A protein surface that mixes oily and charged groups sets a partner two tasks at once: to shield the hydrocarbon from water, and to leave each nearby charge either solvated or paired. The site considered here, on a capsular biosynthesis protein from Paracoccaceae, was of this kind, with leucines lying among arginines and acidic residues across helices, strands and loops.

The target sequence was: MTDARIRLHLPAHMLDNGAARMPQFYRRALEGLSGLGVRVELCHRDIDRLRAGPEGGHLDLVHAAAVGRGQALTLGTAYLDRFFYADPEGIFFESSTMRARFRPDTVPEDRAAEFLADLRAQYVTPRRSRHIQPEAQVAFPGGHIALFLQDLSDPVERARHMTAAEMVEAVLAHRDGRMLVVKPHPRNSGPETEAILRRLTGVPGVQITEANLHDILAGAAVSVSISSSVGLEGMLHGVPAVFFGQSDLHHCAVTVTRPEDWPAALDAALVTRWPFAQFLLWFLRRRNIDARRPFLPKLVERIRAAGCDPAALGLRD

The starting design, a 64-residue minibinder, was: MDDKKKKIYNFYIKGRKRPLILTVFDDDESDEDRKDFIKFIYSFLSEFGVKPSDVEVKIETVRN

Predicted structure:
């Protein structure tokens, strides 16, 4: 029996939090790998140890953290609860998709349109998100700028090109006659968020709301955020995204790296004919894993490509 | 390098020929740490509806 195993690394809080449950994707992956005769070890995630290097011939499946070396894949939810990373580099702005090449002409238009319709039926029609949304319906004028504040976290701070306050000031300075609709993150409660909301209160043409994100996105001209998943959700509504931070969604969005670039970014977002259907199929189903389809062969293919000896792990050719 | 042995705890769903998951302890791991992590394993399994009565554990010893 070889010593090489697949090791699944989970943070302790993921298992200790009684209300927070693992995605069923992890159970289905474990059952599939076990069915192939692959041995899977469960580990408490220790990011420093994982970054120190590979241990023997093991392949490491790491929840939500980039470890920056071979013999590892990062797992995690890919913006919507149906889709998952199994990525050799990381997730979000740290994923391998950051440097991938999106070519919309290689994505069949009929399949892309069918997939977009499927996504709209699953998320837009029932007004669902990965995060719980209010049931109440709220109408918005249309043609507005939809700005979404994010929970301040280490990954968001590492991704941003500027602070949320700087982003808000840039947008306030140039709205092209459009209403600005701002949604704070439900978990936002820090002094930066409070200062932003005070700054926005009473400003003509600005509305602060906690409405369902789908109501806000419906008929919006553009979505604006540092790196929010709402940029992808806006694509389901045909709404272009402008990011003020790094995102692996950048292939189908405008990125602002300096506040003075915002007016040009708004214009570019509005005039570009975005291939949203092709991008969503490519990103969610090809670059990532669609958990509503059989995915074990794709997961195994990525394991084989991750710089391990597949035979030592118990994977047959 | 020490001539330490490792114990592999293989967690099977009864009736299955392959373990669902495993964990590894060095021989010098404290009994309390090992027991705490095994409780963690059962907590993990319960999230997927796997009851302790459904589980068979096989322990094997391997050399470092």
């Amino acid at each position: 029996m070889t010593d090489a195993r697949i090791r699944l690394h989970l943070p302790a809080h993921m298992l200790d939090n009684g209300a927070a449950r693992m995605p069923q994707f992890y159970r289905r992956a474990l059952e599939g790998l076990s069915g192939l005769g692959v041995r899977v070890e469960l580990c408490h995630r220790d990011i420093d140890r994982l970054r120190a290097g590979p241990e023997g011939g093991h392949l490491d499946l790491v929840h939500a953290a980039a470890v920056g070396r071979g013999q590892a894949l990062t797992l995690g939810t890919a913006y919507l609860d149906r889709f998952f990373y199994a990525d050799p580099e990381g997730i979000f702005f740290e994923s391998s998709t950051m440097r991938a090449r999106f070519r919309p002409d290689t994505v069949p238009e009929d399949r892309a349109a069918e997939f977009l319709a499927d996504l709209r039926a699953q998320y837009v029609t029932p007004r669902r998100s990965r995060h719980i949304q209010p049931e109440a319906q709220v109408a918005f004028p249309g043609g507005h700028i939809a700005l979404f504040l994010q929970d301040l976290s280490d990954p968001v701070e590492r991704a941003r090109h500027m602070t949320a306050a700087e982003m808000v000031e840039a947008v306030l300075a140039h709205r092209d006659g459009r209403m600005l609709v701002v949604k704070p993150h439900p978990r936002n409660s820090g002094p930066e968020t409070e200062a932003i909301l005070r700054r926005l209160t009473g400003v003509p043409g600005v509305q602060i709301t906690e409405a369902n994100l789908h109501d806000i996105l419906a008929g919006a001209a553009v979505s604006v955020s540092i790196s929010s998943s709402v940029g992808l959700e806006g694509m389901l509504h045909g709404v272009p995204a402008v990011f003020f931070g790094q995102s692996d969604l950048h292939h189908c969005a405008v990125t602002v790296t300096r506040p003075e670039d915002w007016p040009a970014a708004l214009d570019a977002a509005l005039v570009t004919r975005w291939p949203f259907a092709q991008f969503l199929l490519w990103f969610l189903r090809r670059r990532n894993i669609d958990a509503r389809r059989p995915f074990l062969p794709k997961l195994v293919e990525r394991i084989r490509a991750a710089g391990c000896d597949p035979a030592a792990l118990g994977l047959r050719d | 390098m020490d001539d330490k042995k490792k114990k592999i705890y293989n967690f099977y769903i009864k009736g299955r020929k392959r373990p669902l998951i495993l964990t590894v302890f060095d021989d010098d791991e404290s009994d309390e740490d090992r027991k705490d992590f095994i409780k963690f394993i059962y907590s993990f399994l319960s999230e997927f509806g796997v009851k302790p009565s459904d589980v068979e554990v096989k322990i094997e010893t391997v050399r470092n």

All structures were computed, and every statement about binding is a prediction from a modelled interface, not a measurement. Each mutant was made from the best design so far, called the working design, and compared with it.

With p.Leu22Tyr, the binder was predicted to hold the target less tightly. Leu22, in the binder's second strand, had rested against target Arg5, Arg39 and Glu41 while its backbone hydrogen-bonded to those of target Val40 and Leu42. The mutant could not be placed reliably, so a poor fit of the larger ring was only an inference.

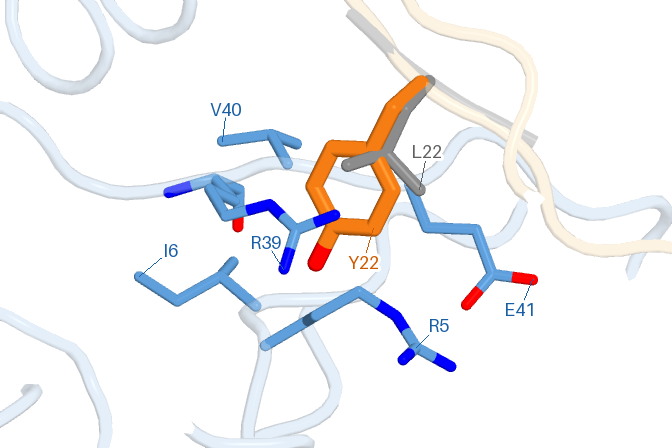
The p.Leu22Tyr mutant is overlaid on the earlier pose, with the old side chain gray, the new one orange, and target residues including Arg5, Arg39 and Glu41 blue. These views use one predicted model apiece and draw its polar contacts as dashes; only those that persist from model to model count as bonds in the text.

For modelled binding, p.Phe44Asn was very harmful. Phe44, on the binder's helix, had lain against target Met22, Leu30 and Leu42. No dependable complex emerged, but a small polar amide would plausibly be a poor cover for that nonpolar patch.

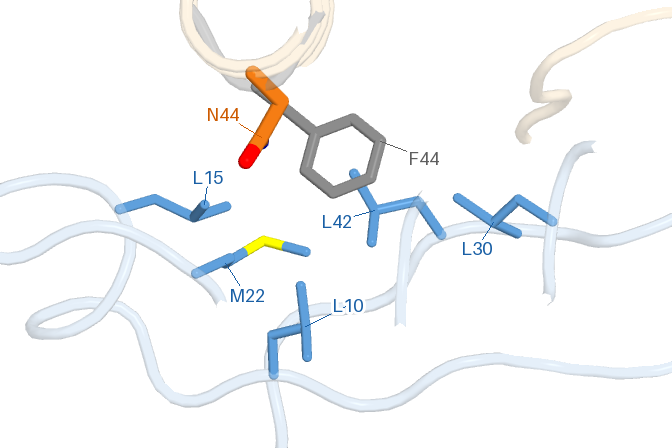
The p.Phe44Asn mutant is overlaid on the earlier pose near target Met22, Leu30 and Leu42.

It seemed from the calculation that the p.Val24His mutant bound far less strongly than the working design. Val24, in the binder's second strand, had touched target Glu41. The mutant's position was uncertain, though the imidazole may have been too large or too polar to stand in for a compact, strand-favoring valine.

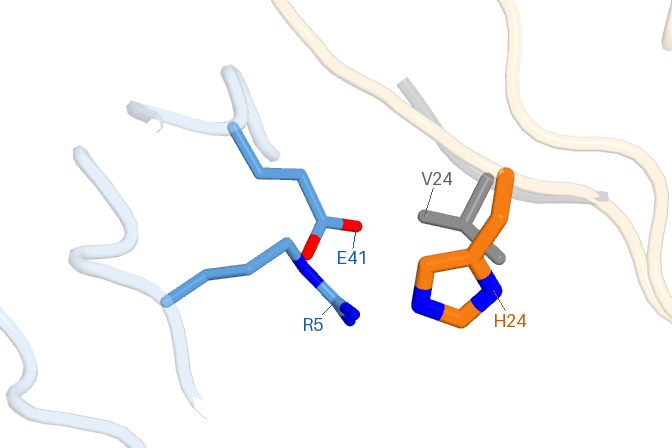
The p.Val24His mutant is overlaid on the earlier pose beside target Arg5 and Glu41.

With p.Phe37Leu + p.Phe48Pro, predicted binding came out much weaker than for the working design. From the binder's helix, Phe37 had met target Leu42 and Cys43, and Phe48 had met target Arg27. Proline lacks an amide hydrogen and may have disturbed the helix, but the model gave no trustworthy arrangement, and neither replacement could be blamed alone.

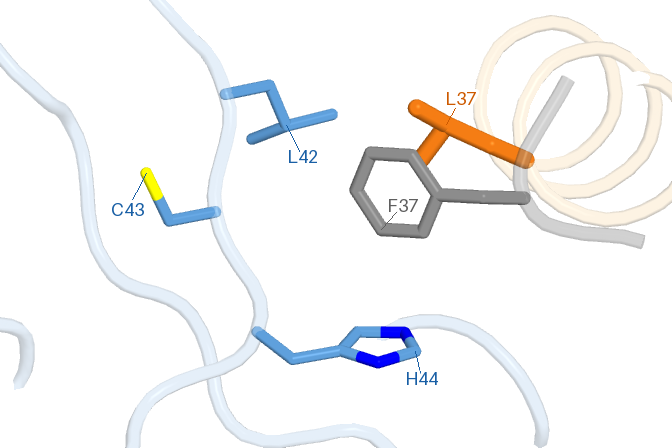
The p.Phe37Leu replacement is overlaid on the earlier pose near target Leu42, Cys43 and His44.

Against the target, the p.Leu20Phe + p.Phe44Leu form was predicted to perform far better than the working design. In the binder's second strand, Leu20 had only grazed target Glu31 and Ser34, whereas Phe20 lay against Ser34 and made a backbone hydrogen bond to it. On the binder's helix, Leu44 met target Ala19 and Arg27 instead of Met22, Leu30 and Leu42. Binder Glu47 also reached target Arg27, while binder Pro19 lost its hydrogen bond to target Ser34 and binder Ile41 left target Leu42. The interface had apparently resettled, and the gain could not be divided between the replacements. Both were carried forward.

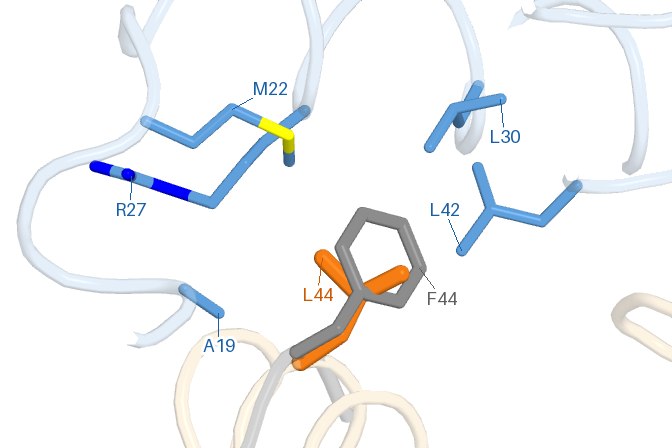
The p.Phe44Leu replacement is shown with the old binder laid onto the new pose, among target Ala19, Met22, Arg27, Leu30 and Leu42.

With p.Phe48Met, the binder appeared in the model to bind much less tightly than the new working design. Binder Phe48 had by now covered target Arg27 and Glu31. The mutant had no well-defined placement, but the loss suggested that a flat, rigid ring suited these long side chains better than a flexible thioether did.

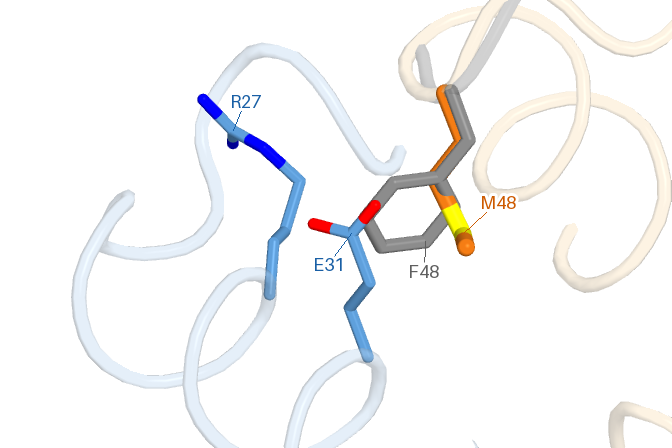
The p.Phe48Met mutant is overlaid on the earlier pose beside target Arg27 and Glu31.

For computed binding, p.Leu22Ile + p.Phe40Ile was harmful. Binder Ile22 kept the partners and backbone hydrogen bonds of the leucine. On the binder's helix, however, Phe40 had spanned target Leu10, Leu15, Gly18, Ala19 and Leu42, and Ile40 reached only Leu15 and Gly18. Binder Ser43, Leu44 and Glu47 all lost touch with target Ala19, and new contacts, including a salt bridge from binder Glu47 to target Arg27, did not compensate. The missing ring was the likelier cause, although it was not tested separately.

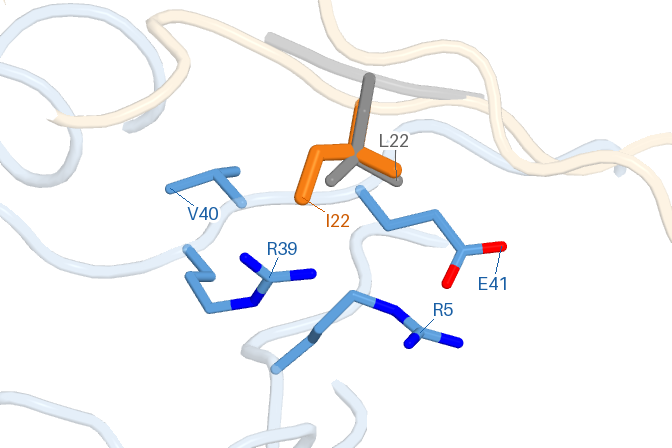
The p.Leu22Ile replacement is shown with target Arg5, Arg39, Val40 and Glu41.

The p.Leu22Ser mutant seemed, by prediction, to bind far less strongly than the working design. Its contacts could not be assigned with confidence. Serine presumably offered too little hydrocarbon to cover the stems of target Arg5, Arg39 and Glu41 as leucine had.

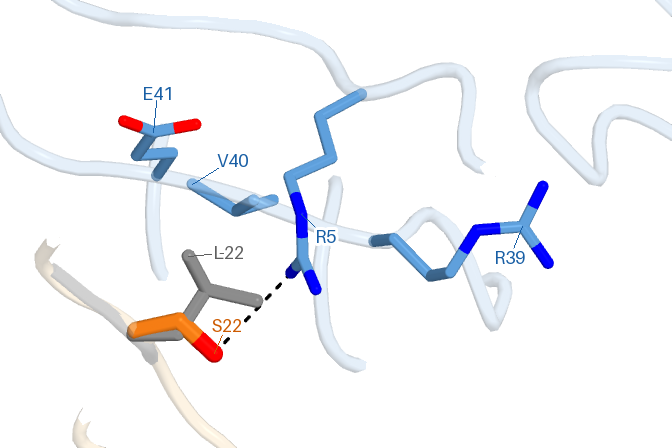
The p.Leu22Ser replacement is shown with target Arg5, Arg39, Val40 and Glu41.

With p.Leu22Met, computed binding came out much weaker than for the working design. Again no reliable complex was obtained. Since methionine is nonpolar and close to leucine in volume, the packing against target Arg5, Arg39 and Glu41 probably depended on shape as well as hydrophobicity.

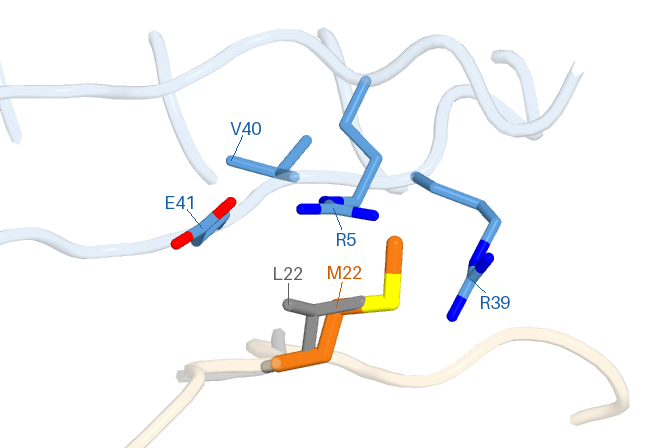
The p.Leu22Met mutant is overlaid on the earlier pose near target Arg5, Arg39 and Glu41.

Against the target, the p.Leu22Asn + p.Val24Phe form performed far worse in the model than the working design. Both original strand residues had touched target Glu41, and now one was polar and the other bulky. Either change might have unsettled the strand pairing, but the predicted geometry was too uncertain to tell.

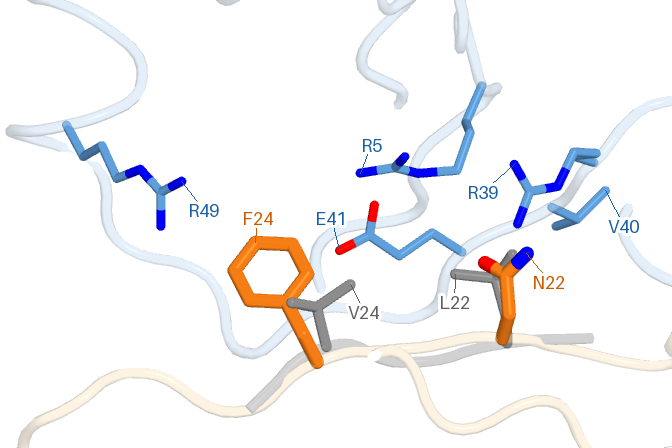
The p.Leu22Asn + p.Val24Phe mutant is overlaid on the earlier pose near target Arg5, Arg39, Glu41 and Arg49.

With p.Asp36Ile, the binder was predicted to bind more tightly. Asp36, on the binder's helix, had made no consistent contact, and Ile36 merely brushed target Leu15 and Asp16. Farther along, binder Ile41 regained target Leu42, and binder Leu44 reached target Leu30. The benefit may have come from removing a negative charge near target Asp16, or from a closer seating of the helix. The replacement joined the working design.

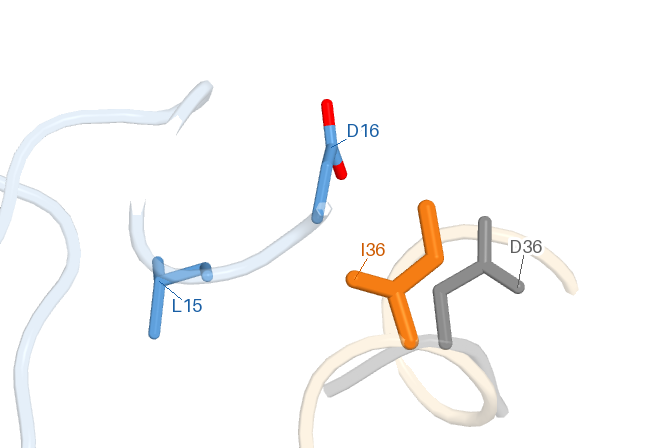
The p.Asp36Ile replacement is shown with target Leu15 and Asp16.

For modelled binding, p.Phe37Met was beneficial. Binder Met37 touched target Leu15, Leu42, Cys43 and His44, just as Phe37 had in the working design, so the contacts did not explain the gain. A flexible chain may simply have followed this surface more closely than a ring could. This replacement was also retained.

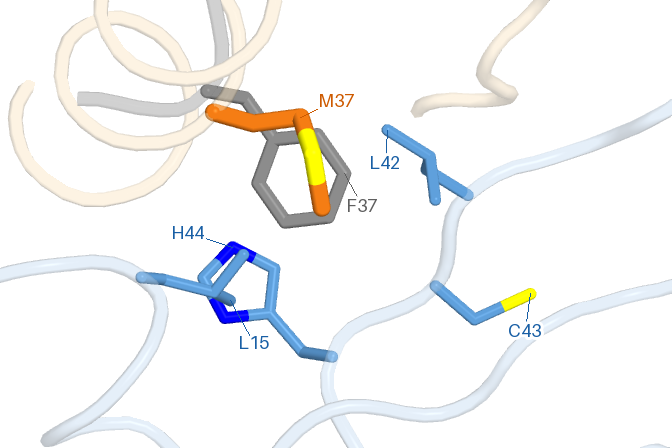
The p.Phe37Met replacement is shown with target Leu15, Leu42, Cys43 and His44.

It seemed from the calculation that the p.Met37Trp + p.Phe48Lys mutant bound far less strongly than the working design. Binder Trp37 kept the methionine's partners and added a hydrogen bond to target His44. Binder Lys48 formed a salt bridge with target Glu31 but gave up the ring's contact with target Arg27. Among other shifts, binder Ile41 and Leu44 withdrew from target Leu42 and Leu30, respectively. New polar bonds must repay the cost of shedding water, and these apparently did not make up for the altered packing. Each replacement's share remained unknown.

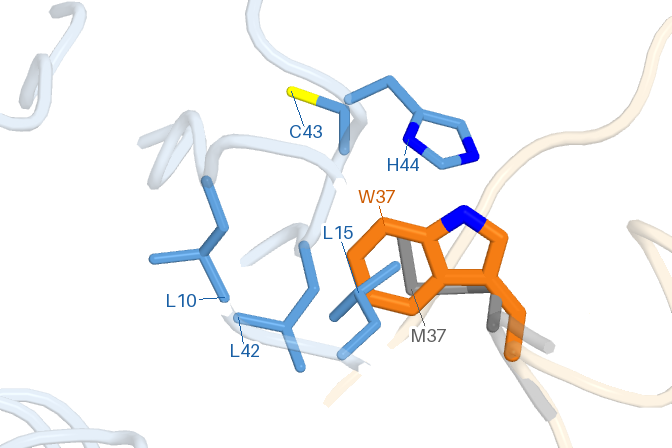
The p.Met37Trp replacement is shown with target Leu10, Leu15, Leu42, Cys43 and His44.

With p.Leu22Lys, predicted binding came out much weaker than for the working design. Lysine might in principle have paired with target Glu41, but the leucine's other neighbors, target Arg5 and Arg39, were positively charged. Repulsion may have compounded the loss of leucine's shape, although no convincing pose was available to show it.

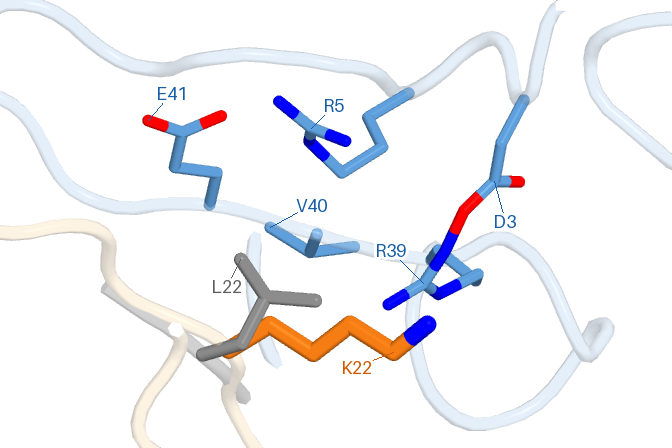
The p.Leu22Lys mutant is overlaid on the earlier pose near target Asp3, Arg5, Arg39 and Glu41.

Against the target, the p.Val24Asn form was computed to perform far worse than the working design. Binder Asn24 still touched target Glu41 and even hydrogen-bonded to it, so the contacts gave no reason for the decline. Asparagine, like the histidine tried earlier, is more polar than valine and less inclined to form a strand, which may have mattered more.

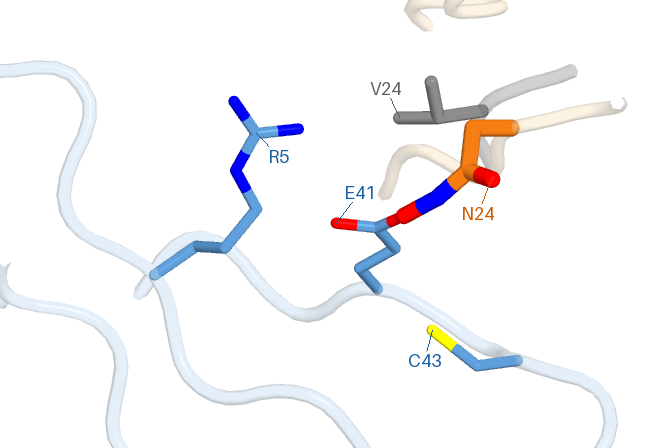
The p.Val24Asn replacement is shown with target Arg5, Glu41 and Cys43.

With p.Leu22Tyr, now made in the current working design, the binder appeared in the model to bind less tightly. This time the complex could be placed, and binder Tyr22 preserved both the backbone pairing and the contacts with target Arg5, Arg39 and Glu41. Binder Phe20 lost its contact with target Glu31, while binder Lys6 moved away from the like charge of target Arg49, which should if anything have helped. The ring may have displaced the strand a little, but the contacts explained the loss only in part.

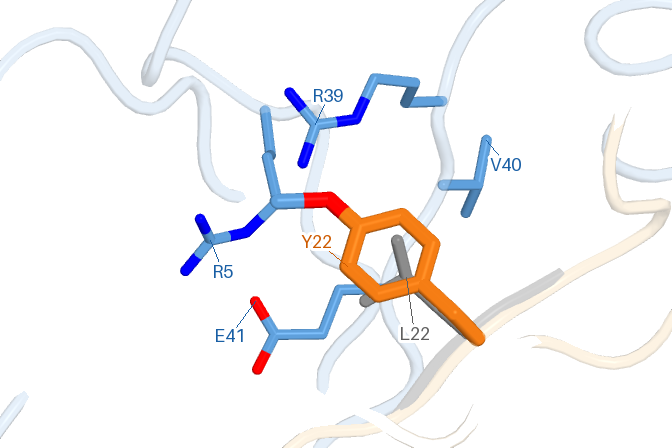
The p.Leu22Tyr replacement is shown with target Arg5, Arg39, Val40 and Glu41.

The best design overall therefore carried p.Leu20Phe + p.Asp36Ile + p.Phe37Met + p.Phe44Leu. It was predicted to bind far better than the starting design, and its interface was modelled with confidence.

Its sequence was: MDDKKKKIYNFYIKGRKRPFILTVFDDDESDEDRKIMIKFIYSLLSEFGVKPSDVEVKIETVRN

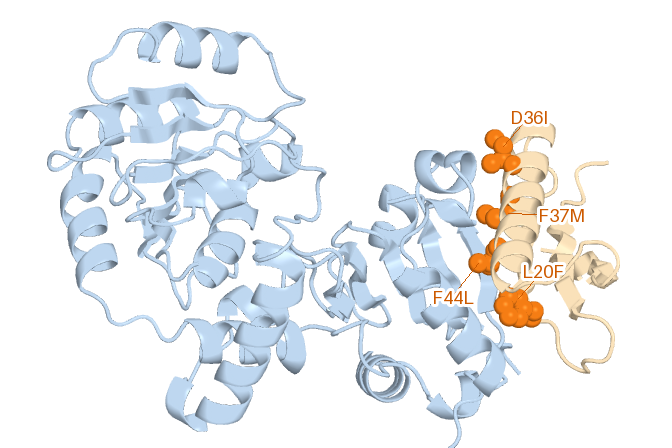
The whole final complex is shown with the target pale blue, the binder pale orange, and the side chains that differ from the start as orange spheres.

Taken together, the predictions favored a binder that paired one strand with the target's backbone at Val40 and Leu42 and laid a nonpolar helix face over the neighboring leucines. On the binder's strand they preferred leucine at position 22 and valine at 24 to every alternative tried, even though these side chains faced charged residues. Binder Phe20, against target Glu31 and Ser34, was favored jointly with binder Leu44, against target Ala19, Arg27 and Leu30. Elsewhere on the binder's helix they favored isoleucine over aspartate at 36, methionine at 37, an aromatic ring at 48 across target Arg27 and Glu31, and probably another at 40 to span target Leu10, Leu15 and Leu42. Binder Ser43 and Glu47 added polar links to target Ala19 and Arg27, though neither was varied.

The predictions argued against reshaping binder positions 22 and 24, placing a small polar residue at 44, or giving up the ring at 48. They also gave no support to trading a well-fitted nonpolar side chain for an extra hydrogen bond or salt bridge.